Interviewer: The target is a MarR family DNA-binding transcriptional regulator from Bacteroidota. Its helices mix greasy side chains with charged and polar ones, so how does a binder cover the first kind without stranding the second? We have a 75-residue minibinder to work from.

The target sequence is MNTNLSTQEIYTLLTGRLSMTLNRTLLQQFKANNIPLTREQWSILAVLWKEDGCSQQTLATETHRDKPSVTRLLDKMEKDNLIVRKAHENDRRLNLIYLTEKGKSYEKDAFRIVNEIELIATKGLTDFQIQNLKDAVRTIMSNIENR

The starting binder is SFSDNFSLIEWIMRASLQLLKELVKILSESKDPEEFKEERAVLKQISKDWVDAIESGEEDGDDEFVKLLRKFIKQ

A model of the two together, with the target as the first chain:
């Protein structure tokens, strides 16, 4: 297959160089604002802030991580007092993940920081352009996954 | 499918990581070393950058992802 994609276009489209730059900016802002969260911890907390009491499988699915990776991350977060595990009341073999008060405490500032970075990064883009970008990426992922 | 539960920035970061993973898998499985030669070179350097970032704590990644990237880098 011969494509006309330049090396730079593939770099930008395929690899997350944008993602790496955004992540570094996010972590720098978290540090500047005394939010001691890693990106992976924020990813878990973002799900829990919307839906406390999630299973590990839900967290794995929503964060696109395999289950052993989520387990290791949750072990760290529990040690840092960001979450606790509690047995499901109807199935003791199923553990649900709940925020602690410390885990809840970062939501407002983390949301503000992420929103500020997003506004800067998307300056000049319409909502239509942003939605088209999302749709195009979803289509690409679907085509790759269904090969 | 990807959820719209996250900010655009988080969504971009997750989508980019997943795209890198899938492309590295595809290129690692290709038996023609001249197929996608320029893309391979760019993705090898990006894979090195990702491994360095994960090991320094700047990026998100697990041991299986790092293993995949290291294997691809050696090709």
């Amino acid at each position: 297959m011969n494509t006309n994609l330049s090396t730079q276009e593939i770099y930008t489209l395929l690899t997350g160089r944008l993602s790496m730059t955004l992540n570094r900016t996010l972590l720098q802002q978290f540090k500047a604002n005394n939010i001691p969260l890693t990106r992976e911890q924020w990813s878990i907390l973002a799900v829990l802030w919307k839906e406390d009491g999630c299973s590990q499988q839900t967290l794995a699915t929503e964060t696109h991580r395999d289950k052993p990776s989520v387990t290791r991350l949750l072990d760290k977060m529990e040690k840092d007092n960001l979450i606790v595990r509690k047995a499901h009341e109807n199935d003791r073999r199923l553990n649900l993940i709940y925020l602690t008060e410390k885990g809840k405490s970062y939501e407002k500032d983390a949301f503000r920081i992420v929103n500020e970075i997003e506004l800067i990064a998307t300056k000049g883009l319409t909502d239509f352009q942003i939605q088209n970008l999302k749709d195009a990426v979803r289509t690409i992922m679907s085509n790759i996954e269904n090969r | 499918s990807f959820s719209d539960n996250f900010s655009l920035i988080e969504w971009i970061m997750r989508a980019s990581l997943q795209l890198l993973k899938e492309l590295v898998k595809i290129l690692s499985e290709s038996k023609d070393p001249e197929e996608f030669k320029e893309e391979r070179a760019v993705l090898k350097q990006i894979s090195k950058d990702w491994v360095d970032a994960i090991e320094s704590g700047e990026e998100d990644g697990d041991d299986e992802f790092v293993k995949l990237l290291r294997k691809f880098i050696k090709q």

Designer: That balance has to be struck position by position. All the structures and outcomes here are model predictions, untested by experiment. Each variant is compared with the working design, the best so far, and every edit is to the binder.

Interviewer: Take Leu8 to Phe, Leu19 to Lys and Ile26 to Gln, all in the first helix. Leu8 rests on target Glu118, Ile130 and Lys134, Leu19 on target Met141, and Ile26 on target Arg147. Which way does binding move?

Designer: Downward, in the prediction. No reliable bound arrangement emerges. A bulkier ring or a charge beside methionine could be responsible, but the edits cannot be separated.

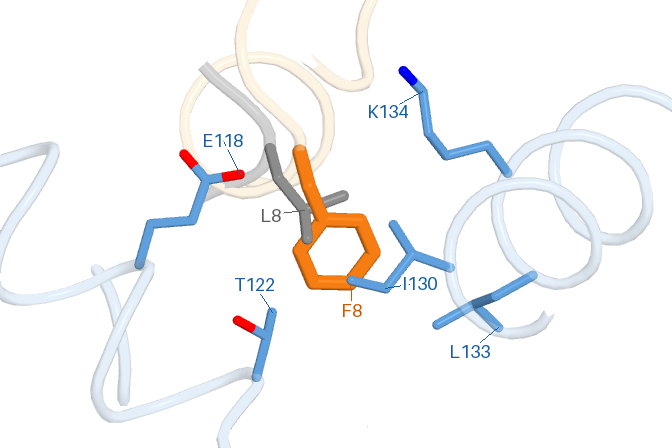
Leu8 to Phe near target Glu118, Ile130 and Lys134, with the old side chain gray, the new one orange and target residues blue. Each close-up shows one of several predicted models, with close polar atoms joined by dashes; some don't hold up in repeat predictions, and the text doesn't count them.

Interviewer: Would Asp60 to Pro with Asp63 to Glu mature affinity? Asp60, in a loop, lies against the like-charged target Glu40, and Asp63, in the third helix, grazes target Arg72.

Designer: No, predicted affinity erodes. The model cannot place the binder with confidence. Proline removes a repulsion but also restricts the backbone, which this loop may not accept in its present setting.

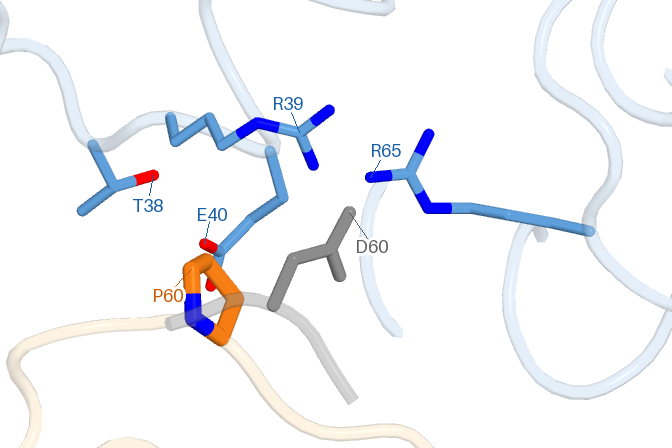
Asp60 to Pro, laid onto the earlier design's pose, near target Arg39, Glu40 and Arg65.

Interviewer: Does Ser3 to Lys with Leu8 to Tyr help? Ser3 has no steady partner, and Leu8 sits by target Glu118, Ile130 and Lys134.

Designer: No, it is predicted to bind worse. Its placement is uncertain too. Both variants with a ring at position 8 lose, which suggests limited room, though neither isolates that edit.

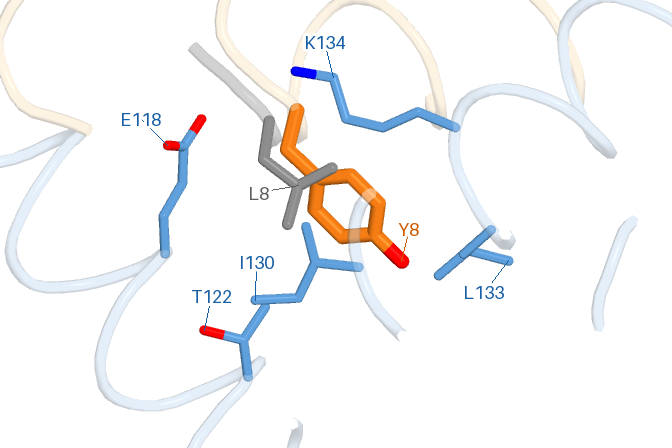
Leu8 to Tyr near target Glu118, Ile130 and Lys134.

Interviewer: Where do Ser7 to Pro and Asp63 to Glu take binding? Ser7, just before the first helix, brushes target Trp42, Val114 and Glu118, while Asp63 skims target Arg72.

Designer: Predicted binding stays put. Pro7 settles against target Val114, and Glu63 still hardly reaches the arginine. Since Glu63 is tolerated here, proline at 60 looks the likelier cause of that earlier loss.

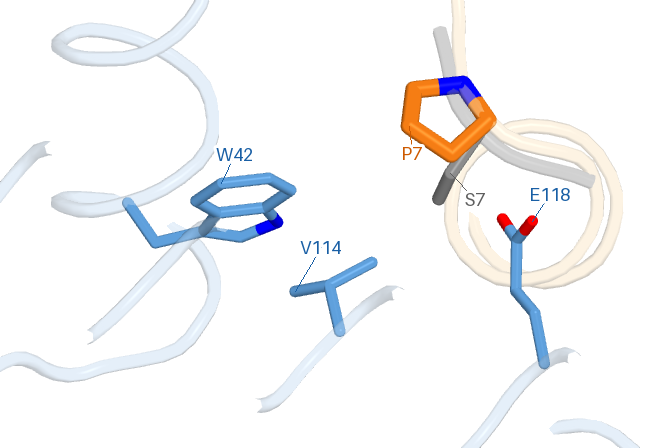
Ser7 to Pro near target Trp42, Val114 and Glu118.

Interviewer: Are Asn5 to Gln, Ile12 to Leu and Phe36 to Leu affinity-maturing? Asn5 hydrogen-bonds to target Glu62, Ile12 leans on target Leu18, and Phe36 has no lasting target contact.

Designer: No, computed affinity stays flat. Gln5 keeps the hydrogen bond and reaches target Lys50, Leu12 switches to target Leu133, and Leu36 remains uninvolved. These look like even trades.

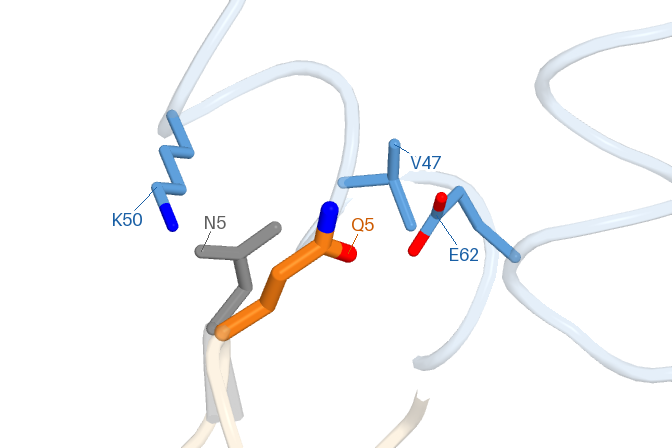
Asn5 to Gln near target Val47, Lys50 and Glu62.

Interviewer: Does Asn5 to Met with Asp60 to Asn bind better? Asn5 has that bond to target Glu62, and Asp60 neighbors target Glu40.

Designer: No, modelled binding is worse. There is no dependable complex to inspect. Methionine cannot replace the amide's hydrogen bond, which may matter, but Asn60 could also be at fault.

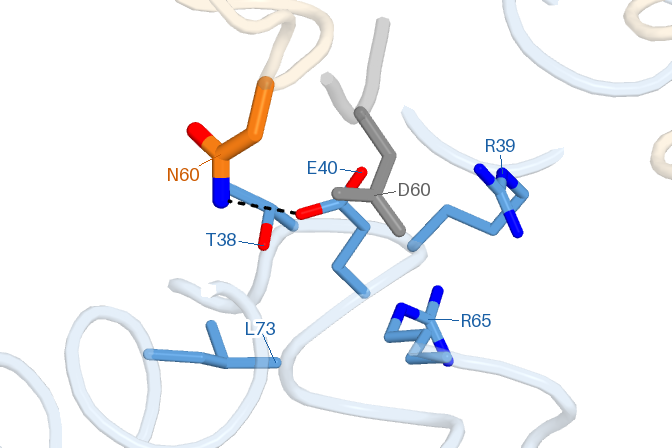
Asp60 to Asn near target Arg39, Glu40 and Arg65.

Interviewer: In what direction do Ser7 to Ala and Leu19 to His move things? Ser7 lightly touches the patch around target Val114, and Leu19 covers target Met141.

Designer: Predicted binding goes down. The binder finds no convincing position. Histidine, like lysine before it, puts a polar group against methionine, so I suspect position 19 needs to stay nonpolar.

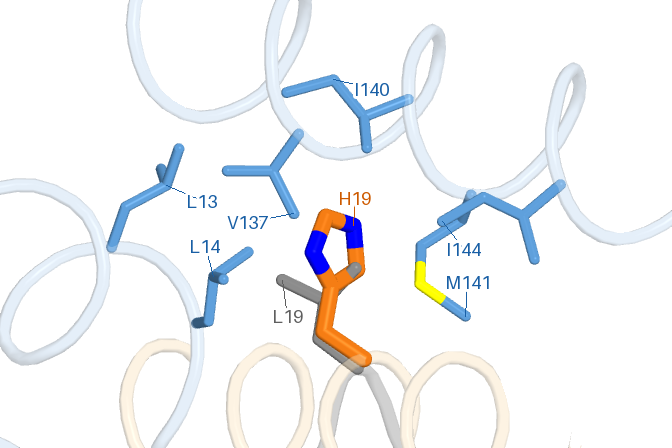
Leu19 to His, laid onto the earlier design's pose, near target Leu14, Met141 and Ile144.

Interviewer: Would Ile12 to Met with Glu59 to Arg mature affinity? Ile12 contacts target Leu18, and Glu59, in the loop, rests on target Asn23.

Designer: No, the prediction is essentially level. Met12 spans target Leu18 and Leu22, and Arg59 hydrogen-bonds to target Ser19. Binder Asp49 loses its salt bridge to target Arg17, though, so gains and losses may cancel.

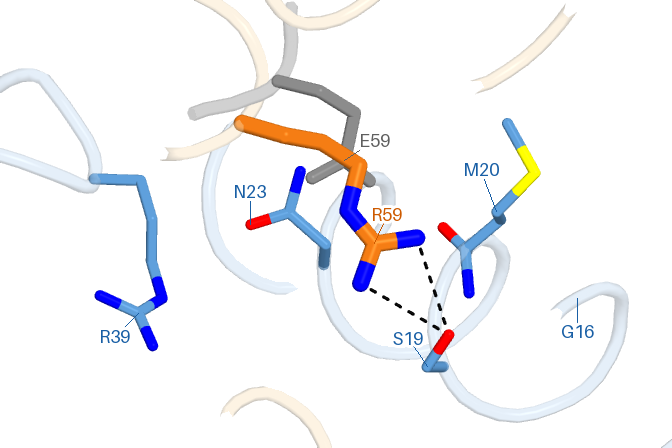
Glu59 to Arg near target Ser19, Asn23 and Arg39.

Interviewer: Is Ile46 to Leu with Asp60 to Glu any better? Ile46, in the second helix, lies on target Tyr11, and Asp60 faces target Glu40.

Designer: No, it is expected to bind worse. The model gives no trustworthy fit. A longer acid may press closer to target Glu40, or leucine's shape may suit the helix contact less well.

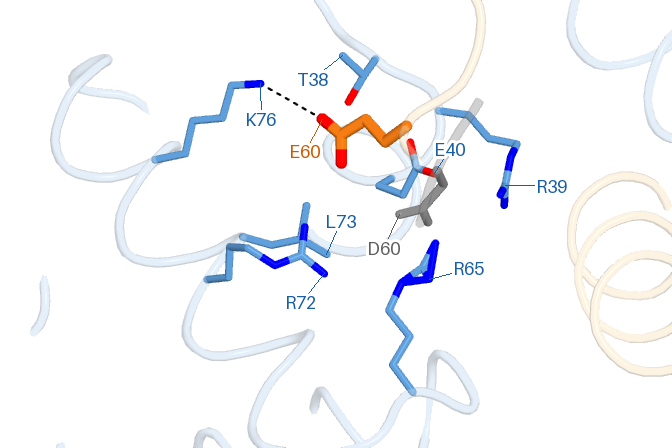
Asp60 to Glu near target Arg39, Glu40 and Arg65.

Interviewer: Which way with Ile9 to Arg and Arg14 to Tyr? Ile9 nestles against target Leu22, Ile117 and Glu118. Arg14 hydrogen-bonds to the backbone of target Glu62 and Thr63 and lies along His64.

Designer: Downward, by the model. No clear binding geometry remains. Putting a charge into a largely greasy patch and removing arginine's hydrogen-bond donors are both plausible costs.

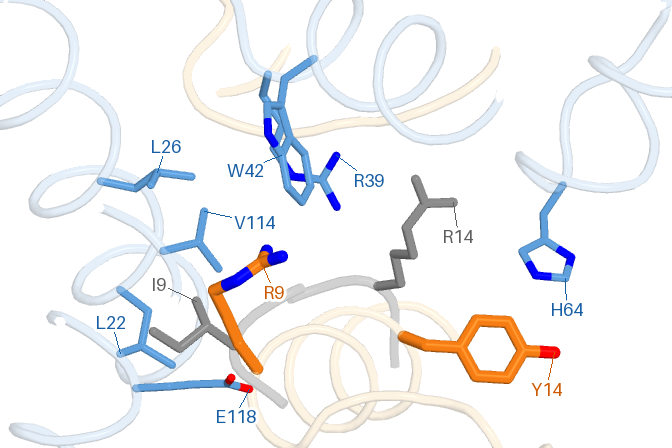
Ile9 to Arg and Arg14 to Tyr near target Leu22, Trp42, His64 and Glu118.

Interviewer: Do Phe2 to Leu and Asp60 to Val mature affinity? Phe2 only grazes target Arg138, and Asp60 sits against target Glu40.

Designer: No, predicted affinity holds steady. Leu2 makes a backbone hydrogen bond to target Arg138, and Val60 touches the glutamate without repelling it. Binder Ile9 slips off target Leu22, however. Removing the charge at 60 does not seem to guarantee a gain.

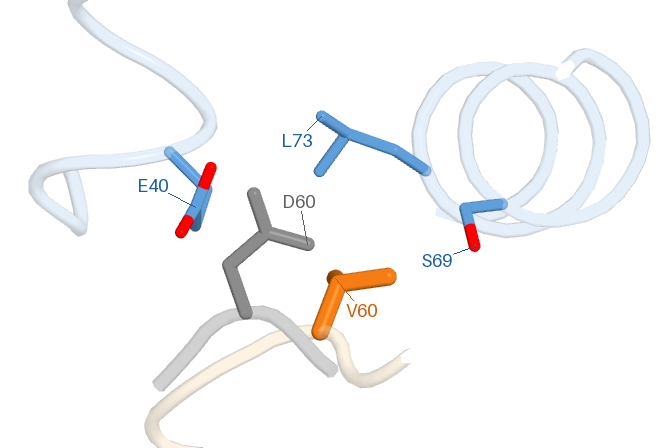
Asp60 to Val, with the old binder laid onto the new pose, near target Glu40, Ser69 and Leu73.

Interviewer: Does Met13 to Asn with Leu19 to Ile improve binding? Met13 lies among target Ser19, Leu22, Asn23, Arg39 and Trp42, with a backbone bond to that serine. Leu19 rests on target Met141.

Designer: Yes, predicted binding goes up greatly, and this becomes the working design. Asn13 hydrogen-bonds to target Ser19 and Arg39, while Ile19 keeps target Met141 and adds Leu14. A small amide plausibly suits those polar neighbors better than methionine, and isoleucine keeps 19 nonpolar. Neither edit can take the credit alone.

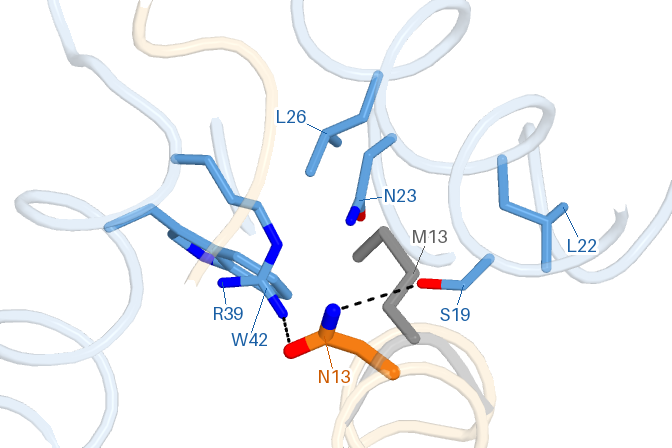
Met13 to Asn near target Ser19, Asn23, Arg39 and Trp42.

Interviewer: From there, where do Trp11 to Phe and Arg14 to Gln lead? Trp11 covers target Lys134, Val137 and Arg138. Arg14 now bonds to target His64 and the Glu62 backbone.

Designer: Predicted binding moves down. Phe11 keeps the same partners and Gln14 holds target His64, but the bond to target Glu62 disappears, as does binder Asp4's salt bridge to target Lys134. The smaller ring may cover less surface, and glutamine may be too short.

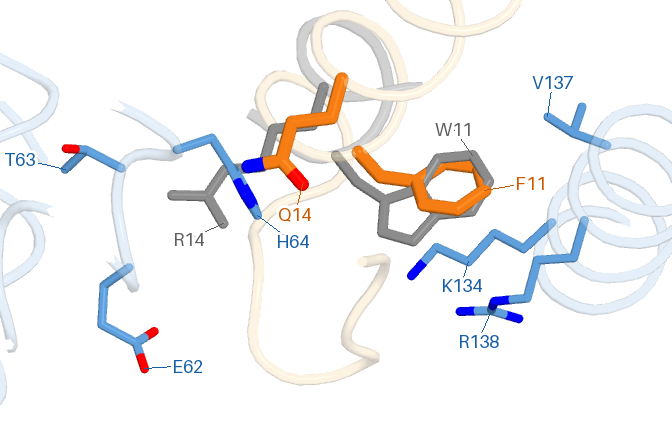
Trp11 to Phe and Arg14 to Gln near target Glu62, His64, Lys134, Val137 and Arg138.

Interviewer: Would Glu59 to Gln with Asp60 to Pro mature affinity? In the working design, Glu59 hydrogen-bonds to target Ser19 and Asn23. Asp60 pairs with target Arg39 and Arg65 and bonds to Ser43, still close to Glu40.

Designer: Yes, predicted affinity matures, and both edits are carried forward. Gln59 keeps its bonds and adds contact with target Met20. Pro60 touches the target only lightly, while binder Glu10 picks up a salt bridge to target Arg39. Shedding acids near target Glu40 may help. Proline at 60 appeared in a losing variant earlier, so its effect probably depends on the surrounding sequence.

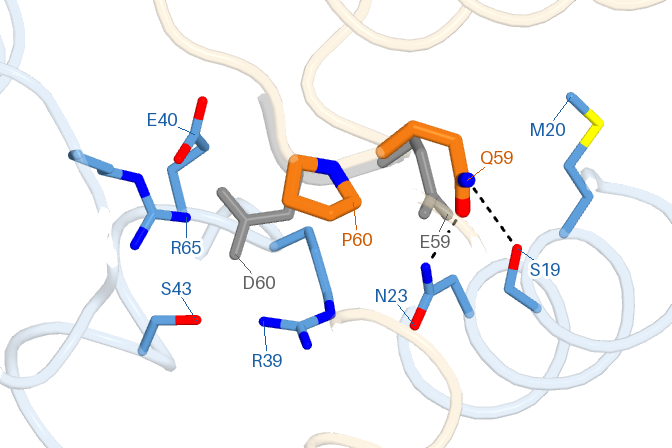
Glu59 to Gln and Asp60 to Pro near target Ser19, Met20, Asn23, Arg39 and Glu40.

Interviewer: Do Ser7 to Pro, Leu17 to Lys and Ile46 to Ser help? Ser7 now hydrogen-bonds to target Glu118, Leu17 has no steady partner, and Ile46 sits on target Thr12 and Thr15.

Designer: Yes, modelled binding rises, and the working design takes all three. Pro7 lies against target Trp42 and Val114, Lys17 bonds to the target His64 backbone, and Ser46 to target Thr15. Proline at 7 was in a level variant before, so the new polar bonds may matter more, though the background differs too.

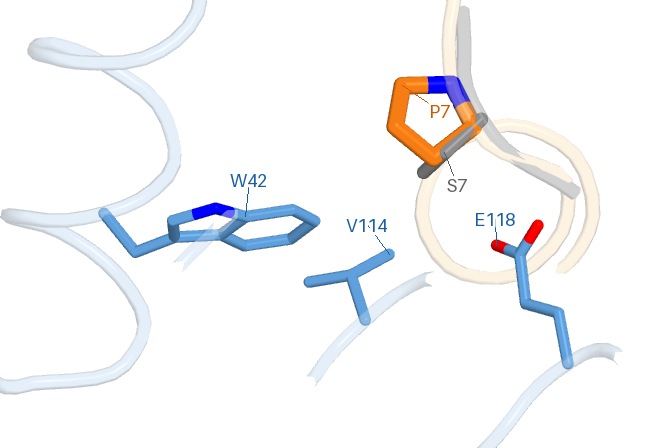
Ser7 to Pro beside target Trp42, Val114 and Glu118.

Interviewer: Which way do Phe2 to Leu and Asp63 to Glu move it? Phe2 touches target Met141 and bonds through its backbone to target Arg138. Asp63 bonds to target Asp66 and Ser69 and pairs with Arg72.

Designer: Neither way; the prediction stays put. Leu2 keeps the same contacts, and Glu63 retains the backbone bonds and salt bridge. Backbone bonds depend little on the side chain, which may explain the tolerance.

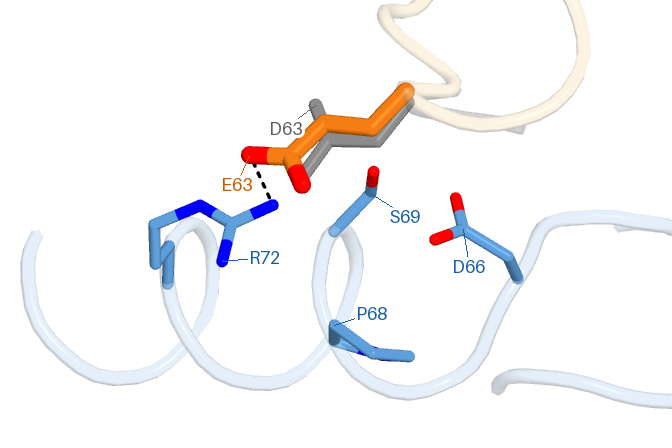
Asp63 to Glu near target Asp66, Ser69 and Arg72.

Interviewer: So which design comes out best?

Designer: The one carrying Ser7 to Pro, Met13 to Asn, Leu17 to Lys, Leu19 to Ile, Ile46 to Ser, Glu59 to Gln and Asp60 to Pro. It is predicted to bind far better than the start, with a confidently modelled interface.

Its sequence is SFSDNFPLIEWINRASKQILKELVKILSESKDPEEFKEERAVLKQSSKDWVDAIESGEQPGDDEFVKLLRKFIKQ

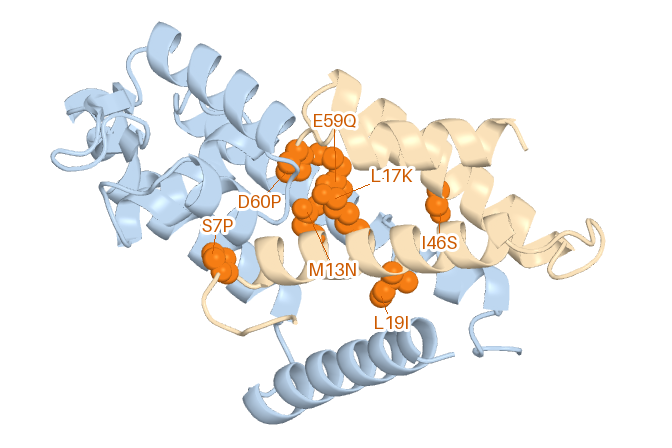
The whole final complex, with the target pale blue, the binder pale orange and side chains that differ from the start as orange spheres.

Interviewer: What does this target want from a binder?

Designer: The predictions favor a first helix with aliphatic side chains at 8, 9, 12 and 19, facing target Glu118, Leu22, Leu18 and Met141, and tryptophan at 11 over target Val137. Between them, they favor polar partners: Asn13 for target Ser19, Glu10 for target Arg39, and long donors at 14 and 17 for the backbone of target Glu62 and His64. Elsewhere they favor proline at 7, a small hydroxyl at 46 for target Thr15 and, with the improved helix, neutral Gln59 and Pro60.

They disfavor variants with rings at 8, a charge at 9, polar residues at 19, replacements for Arg14 or a longer acid at 60. Every edit comes with companions, so these preferences are inferences from combinations.